Side-chain swaps in a nanobody directed at a bacterial VOC family protein

A phenylalanine on a helix of the target, a bacterial VOC family protein, lay among acidic and nonpolar neighbors at the site covered by a 113-residue nanobody. All structures and binding changes described here were computed, and none was checked by measurement.

Target sequence: MQIRSAARMVFIVRNFQFSLEFYRDLLGLQLEAEPGSGWACFDCGGMLLCLCAFNAVMPYEEHTLGSSPDQLLFQVDNIEEVRSELIRRGVDVKPVQQMSSTVRIAEFRDPDGRYLGLEERSSGI

Starting nanobody: DVQLQASGGGSVQAGGSLRLSCVASQNISKFNGVGWYRQVPGSQRERVALILLKAILYAGSVEGRFTISRDNAKNSIYLQMNNLKPEDSAVYYCRASDYNNYWGQGTQVTVSS

Structure prediction before any mutation:
Amino acid sequence: MQIRSAARMVFIVRNFQFSLEFYRDLLGLQLEAEPGSGWACFDCGGMLLCLCAFNAVMPYEEHTLGSSPDQLLFQVDNIEEVRSELIRRGVDVKPVQQMSSTVRIAEFRDPDGRYLGLEERSSGI
Amino acid sequence: DVQLQASGGGSVQAGGSLRLSCVASQNISKFNGVGWYRQVPGSQRERVALILLKAILYAGSVEGRFTISRDNAKNSIYLQMNNLKPEDSAVYYCRASDYNNYWGQGTQVTVSS
């Protein structure tokens, strides 16, 4: 038995239009294809991040959206520069934290309150 | 529940101007996204102008001609439309969003050549 790789992450979102605009227009993620009704996928470098409208799938209890402590971190080359631009766009990005000698992060939330972050890795290359 | 009342549509000759207004039944300062969309019969509703958090976004076809603004004191969202063209003719809908999307009933804009 062999699991090969992570194929996609699917976020169930309360407000599909606003979440689409958040990920596409504020974060600048690239759509893989034109969005469907209540469905969109972004190319995140070997894995897809997909949004699915809450009202387009089987019923979920709405209060569970955004309550998980799990995080999704997006790799960036210049965390201070990206953080500053996202703040200018109105995203509440927390101060940069040093997580290790080579890793820095900056946390923020999506429209449903999910924990997201920027991650910068120091590299000799 | 939030109600949005759109107004300010009408008939105007090409090159003219109109100002659309959208009045919310509640304080609009809590909305993270506000905007204007338009639709012609037989087509999907298209984004015209959007205030998304602090970012302001325009469709390419209206950039430089249209200006979106909000007035939290008046619970109002505006669209100033200058140098109107026949292809701008549509029903214009305002939108406000928090955890939900709220739509106005639409206002007709007709631009004659």

Residues were numbered sequentially along each chain, not by an antibody scheme. Each variant was built from and compared with the best design so far, called the parent. All swaps were in the binder.

The binder was first altered by Leu50Asn, in CDR2, and its predicted grip on the target stayed about as it was. The leucine had rested against target Glu21, and the asparagine hydrogen-bonded to it instead, while binder Arg95 gained contact with target Gln17. Nonpolar and polar contact seemed to serve about equally here. The parent was retained.

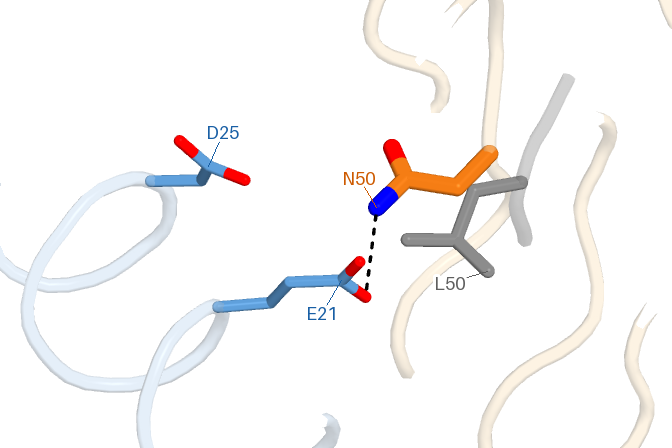
Leu50Asn beside target Glu21 and Asp25, with the old side chain gray, the new one orange and target residues blue. In every panel, a dashed line is a polar contact in that particular model; the text goes by what most predictions agree on, which may be fewer bonds.

Modeled next was Ala55Lys/Asn100Tyr, which appeared to enhance binding. In CDR2, Ala55 had shared a backbone hydrogen bond with target Arg89. Lys55 instead bonded to the backbone of target Asp25 and lay against Leu26 and Arg89, despite the latter's like charge. In CDR3, Tyr100 exchanged a backbone hydrogen bond to target Asn15 for a bond to Glu62. Both longer side chains reached new partners, but neither could be credited alone. This variant became the parent.

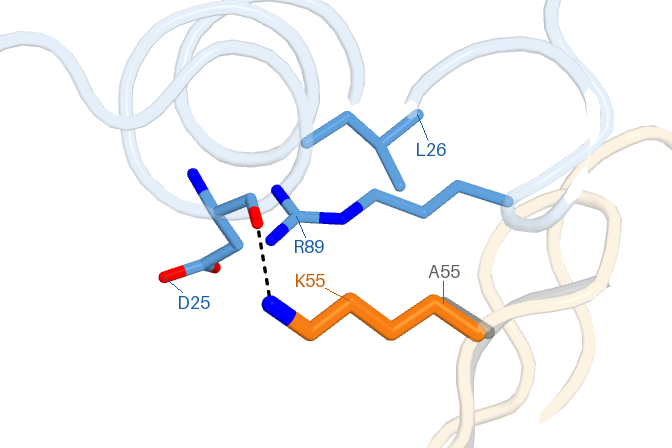
Ala55Lys with target Asp25, Leu26 and Arg89.

Carrying Arg95Leu/Asp98Ala in CDR3, the binder was expected to attach far less firmly. Arg95 had touched target Gln17 and formed a salt bridge with Glu21, and Asp98 had made a backbone hydrogen bond to Asn15. The variant could not be placed reliably and was dropped. Leucine cannot pair with a carboxylate, so loss of the salt bridge was a likely cause, although Asp98Ala may have contributed.

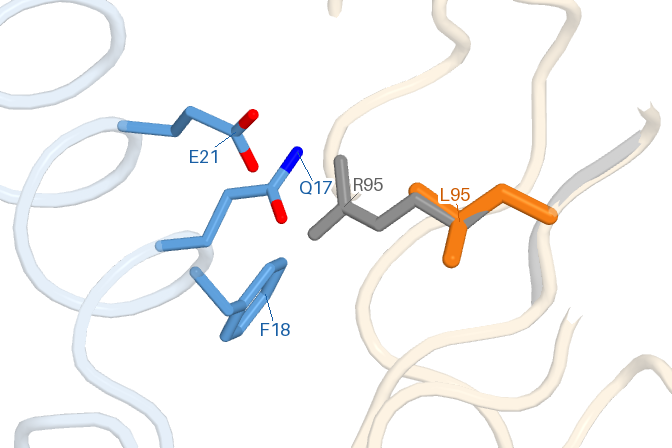
Arg95Leu, overlaid on the parent's pose, with target Gln17, Phe18 and Glu21.

The modeled interface after Leu52Lys/Leu57Lys was far less stable. In the parent's CDR2, Leu52 had nestled among target Phe18, Glu21, Asp25 and Leu26, and Leu57 had leaned on Asp25. Although the acids might seem to invite lysines, no dependable binding arrangement emerged. Burying a charge near Phe18 and Leu26 may have cost more than any salt bridge could repay. Both leucines were kept.

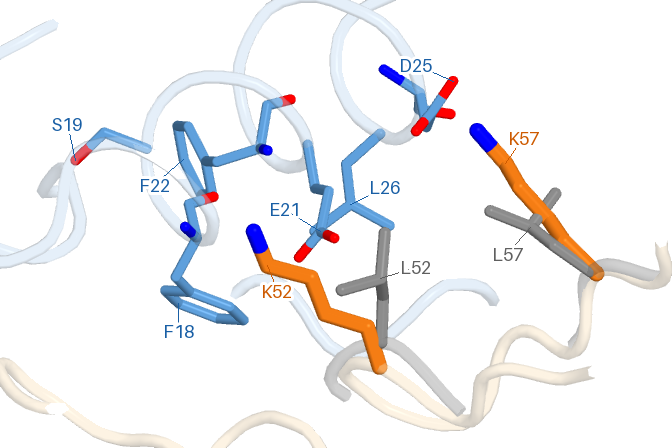
Leu52Lys/Leu57Lys, overlaid on the parent's pose, with target Phe18, Glu21, Asp25 and Leu26.

For Leu57Ile, the computed call was no real difference. Isoleucine lay against target Asp25 just as leucine had, suggesting that this contact tolerated a change in branching at constant size and hydrophobicity. The parent stood.

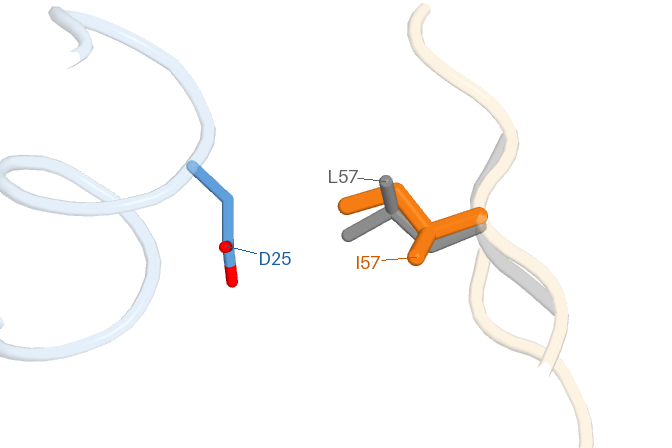
Leu57Ile next to target Asp25.

The swap Asn32Asp, in CDR1, loosened the predicted grip. Asn32 had sat against target Phe18, whereas the variant's position on the target was uncertain. Aspartate has nearly the same shape, so its charge was the probable difficulty, being poorly suited to an aromatic ring on an already acidic surface. Asn32 stayed.

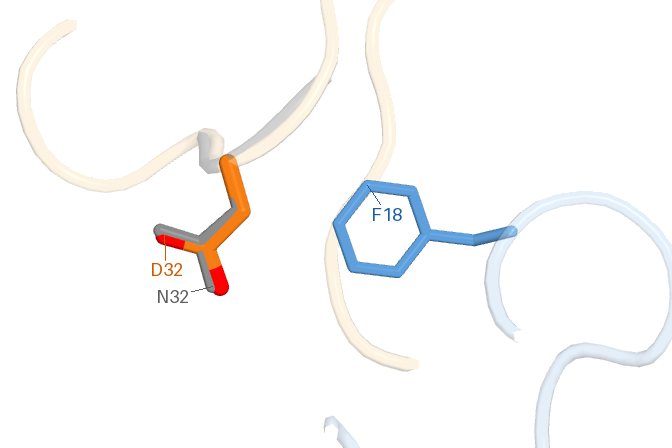
Asn32Asp next to target Phe18.

In the model, Leu52Phe/Leu57Phe appeared to impair binding severely. The leucines' contacts with target Phe18, Glu21, Asp25 and Leu26 gave way to no credible arrangement. Since these swaps preserved hydrophobicity, the rigid rings were perhaps the wrong size or shape at one or both positions. The variant was set aside.

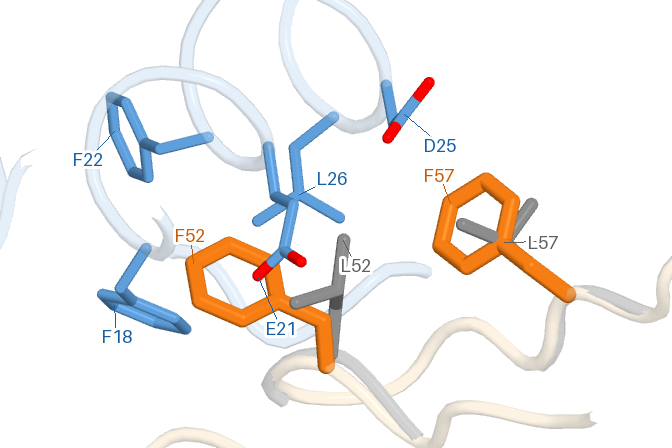
Leu52Phe/Leu57Phe, overlaid on the parent's pose, with target Phe18, Glu21, Phe22, Asp25 and Leu26.

With Leu53Val in CDR2, the binder was predicted to attach much less firmly. Leu53 had reached target Leu26, Gly90 and Val91, a nonpolar patch where a helix met a loop. Valine is shorter and branches at the beta carbon, next to the backbone, and either feature might explain why the variant found no settled position. It was not adopted.

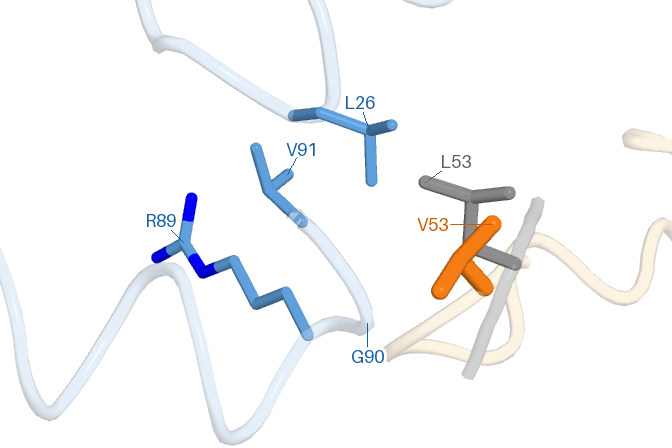
Leu53Val, overlaid on the parent's pose, with target Leu26, Gly90 and Val91.

The computed interface after Gly33Ala, in CDR1, was plausibly more stable. Glycine had only grazed target Phe18, whereas the alanine methyl group sat snugly against it. Filling this small gap apparently outweighed the loss of a hydrogen bond between binder Tyr37 and target Glu21. The variant became the parent, adding Ala33 to Lys55 and Tyr100.

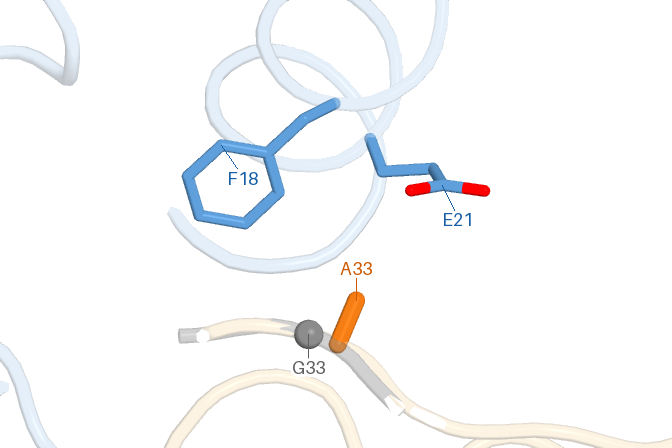
Gly33Ala with target Phe18 and Glu21.

The prediction for Lys54Tyr, in CDR2, was far worse. Lys54 had lain along target Arg89 and Gly90, its backbone hydrogen-bonded to that of Arg89. Tyrosine could in principle keep such a bond, yet no trustworthy complex was obtained. A flexible chain may have followed this surface better than a bulky ring, though the contacts did not establish the cause. Lys54 was retained.

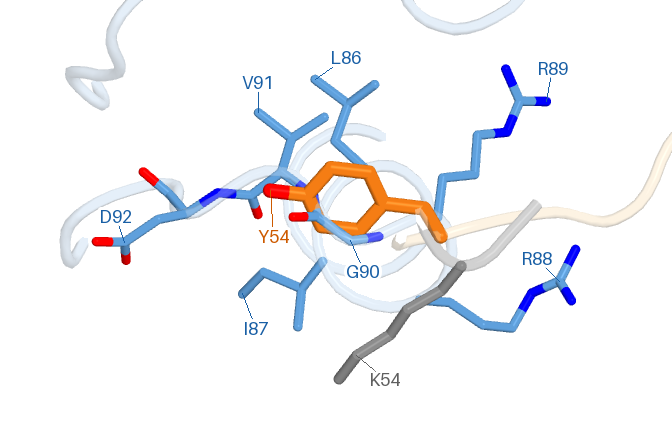
Lys54Tyr, overlaid on the parent's pose, with target Arg88, Arg89, Gly90 and Val91.

Altering the binder by Leu53Thr greatly loosened its modeled grip. In this parent, Leu53 touched target Leu26 and Gly90, but with threonine the binding geometry was unresolved. Threonine shares valine's short, beta-branched shape and adds a hydroxyl, which presumably suited the nonpolar patch no better. The swap was discarded.

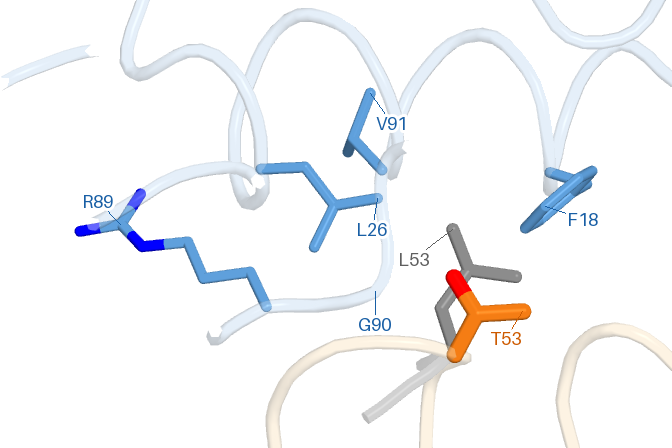
Leu53Thr, overlaid on the parent's pose, with target Phe18, Leu26 and Gly90.

Leu52Pro was modeled next and appeared to impair binding sharply. Leucine had covered target Phe18, Glu21 and Leu26, and the proline variant could not be positioned with confidence. Proline shortens the side chain and constrains the backbone, so it may have disturbed both these contacts and the loop. With the paired lysine and phenylalanine swaps, this suggested a close fit for leucine, which was kept.

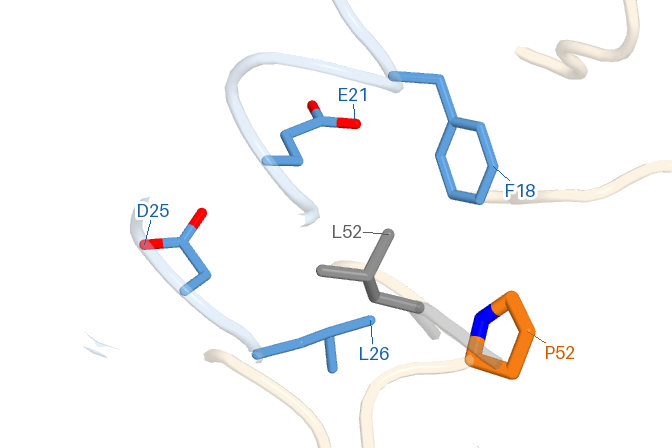
Leu52Pro, overlaid on the parent's pose, with target Phe18, Glu21 and Leu26.

Carrying Tyr100Phe/Asn101Ser in CDR3, the binder was expected to hold far less firmly. Phe100 merely brushed target Asn15, as Tyr100 did in this parent. Ser101 kept the asparagine's hydrogen bond to Asn15 but lost the one to Gln17, perhaps for lack of reach. Elsewhere, binder Ala33 lost its close fit with target Phe18, while Tyr37 regained its bond to Glu21. These modest shifts did not fully explain so large a decline, and neither swap was tested alone. The parent was unchanged.

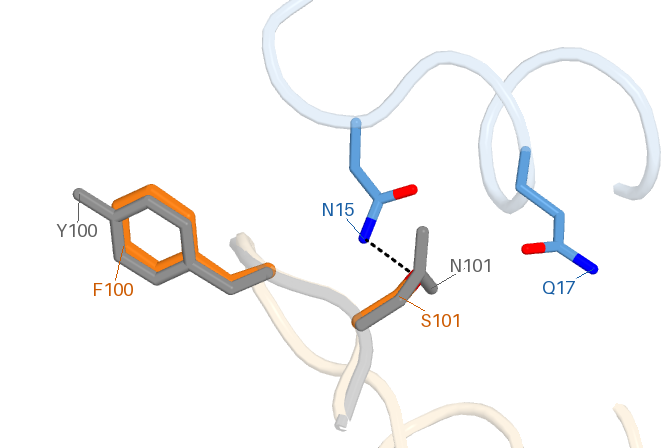
Tyr100Phe/Asn101Ser with target Asn15 and Gln17.

After Leu53Ile, the predicted interface was much less stable. No reliable arrangement replaced the leucine's contacts with target Leu26 and Gly90. Isoleucine matches leucine in size and hydrophobicity but is beta-branched like valine and threonine, which pointed to branching near the backbone as the shared problem. This swap was also dropped.

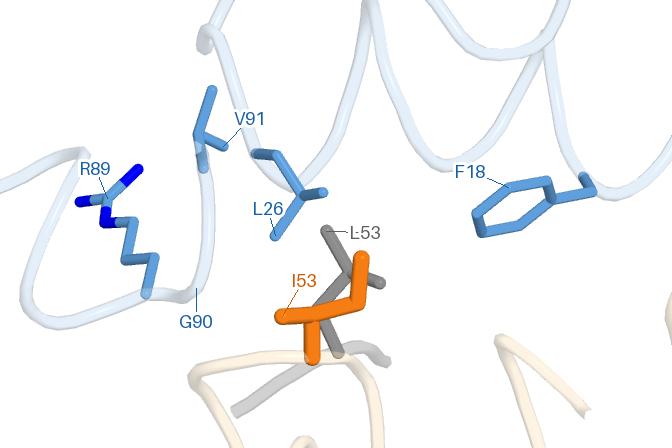
Leu53Ile, overlaid on the parent's pose, with target Phe18, Leu26 and Gly90.

For Leu53Tyr, the computed call was far better. Tyrosine kept the contacts with target Leu26 and Gly90 and extended to Phe18 and Phe22. Unbranched at the beta carbon like leucine, but longer and aromatic, it probably filled the nonpolar patch more completely. Binder Arg47 also gained a salt bridge with target Glu21, Leu52 regained contact with Asp25, and Tyr100 made a backbone hydrogen bond to Asn15, while Lys55 no longer rested on Arg89. This variant became the parent.

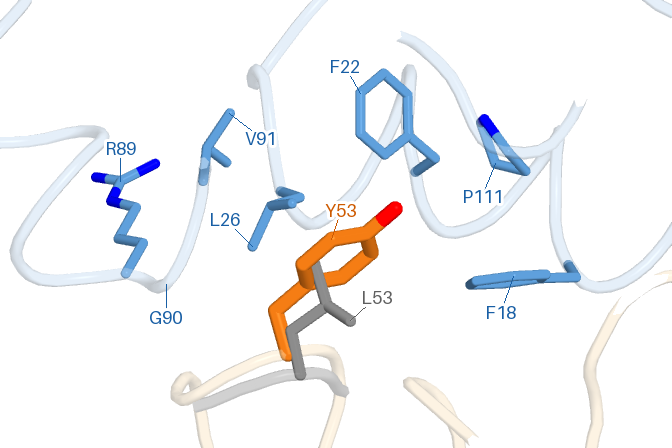
Leu53Tyr with target Phe18, Phe22, Leu26 and Gly90.

The binder was then altered by Lys55Tyr, and its predicted grip was loosened. Tyrosine touched target Leu26 and Arg89, removed the like-charge pairing with Arg89 and restored the backbone bond once made by alanine. However, the hydrogen bond to the Asp25 backbone disappeared, as did the contact of binder Leu52 with Asp25 and the bond from Tyr100 to target Glu62. Anchoring at Asp25 may thus have mattered more than relieving the repulsion. Lys55 was retained.

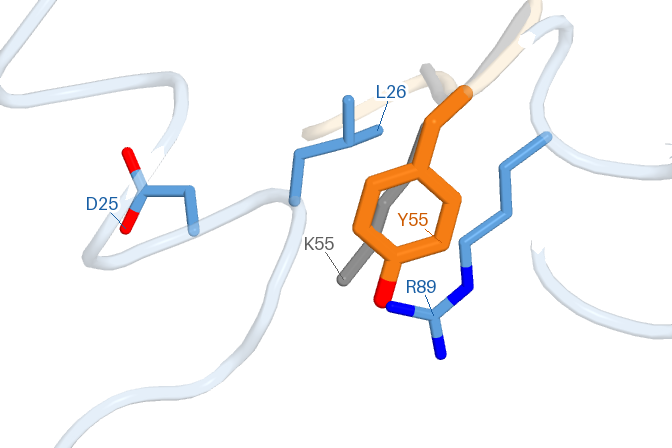
Lys55Tyr with target Asp25, Leu26 and Arg89.

The best design overall carried Gly33Ala/Leu53Tyr/Ala55Lys/Asn100Tyr. Its interface was modeled with confidence, and it was predicted to bind far better than the starting nanobody.

Final nanobody: DVQLQASGGGSVQAGGSLRLSCVASQNISKFNAVGWYRQVPGSQRERVALILYKKILYAGSVEGRFTISRDNAKNSIYLQMNNLKPEDSAVYYCRASDYYNYWGQGTQVTVSS

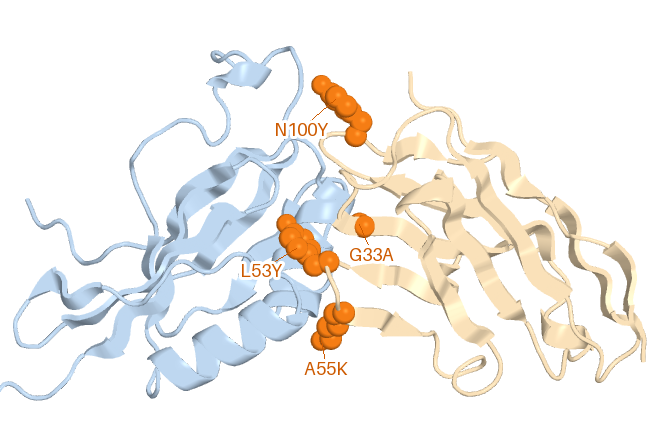
The final complex, with the target pale blue, the binder pale orange and side chains that differ from the start shown as orange spheres.

Taken together, the predictions favored close nonpolar coverage of target Phe18, Phe22 and Leu26. In the binder, this meant an aromatic tyrosine at 53, leucine at 52, a small methyl group at 33 and neutral asparagine at 32. Around that core, they favored keeping Arg47 and Arg95 opposite the target's acidic helix, Lys54 along Arg89 and Gly90, and Lys55 bonded to the Asp25 backbone. Hydrogen-bonding side chains at 100 and 101 served target Glu62, Asn15 and Gln17, although the evidence for these and for Arg95 came from paired swaps. Position 50 accepted asparagine, and 57 accepted isoleucine. The predictions disfavored beta-branched residues at 53, proline at 52, paired lysines or phenylalanines at 52 and 57, a negative charge at 32, and tyrosine at 54 or 55.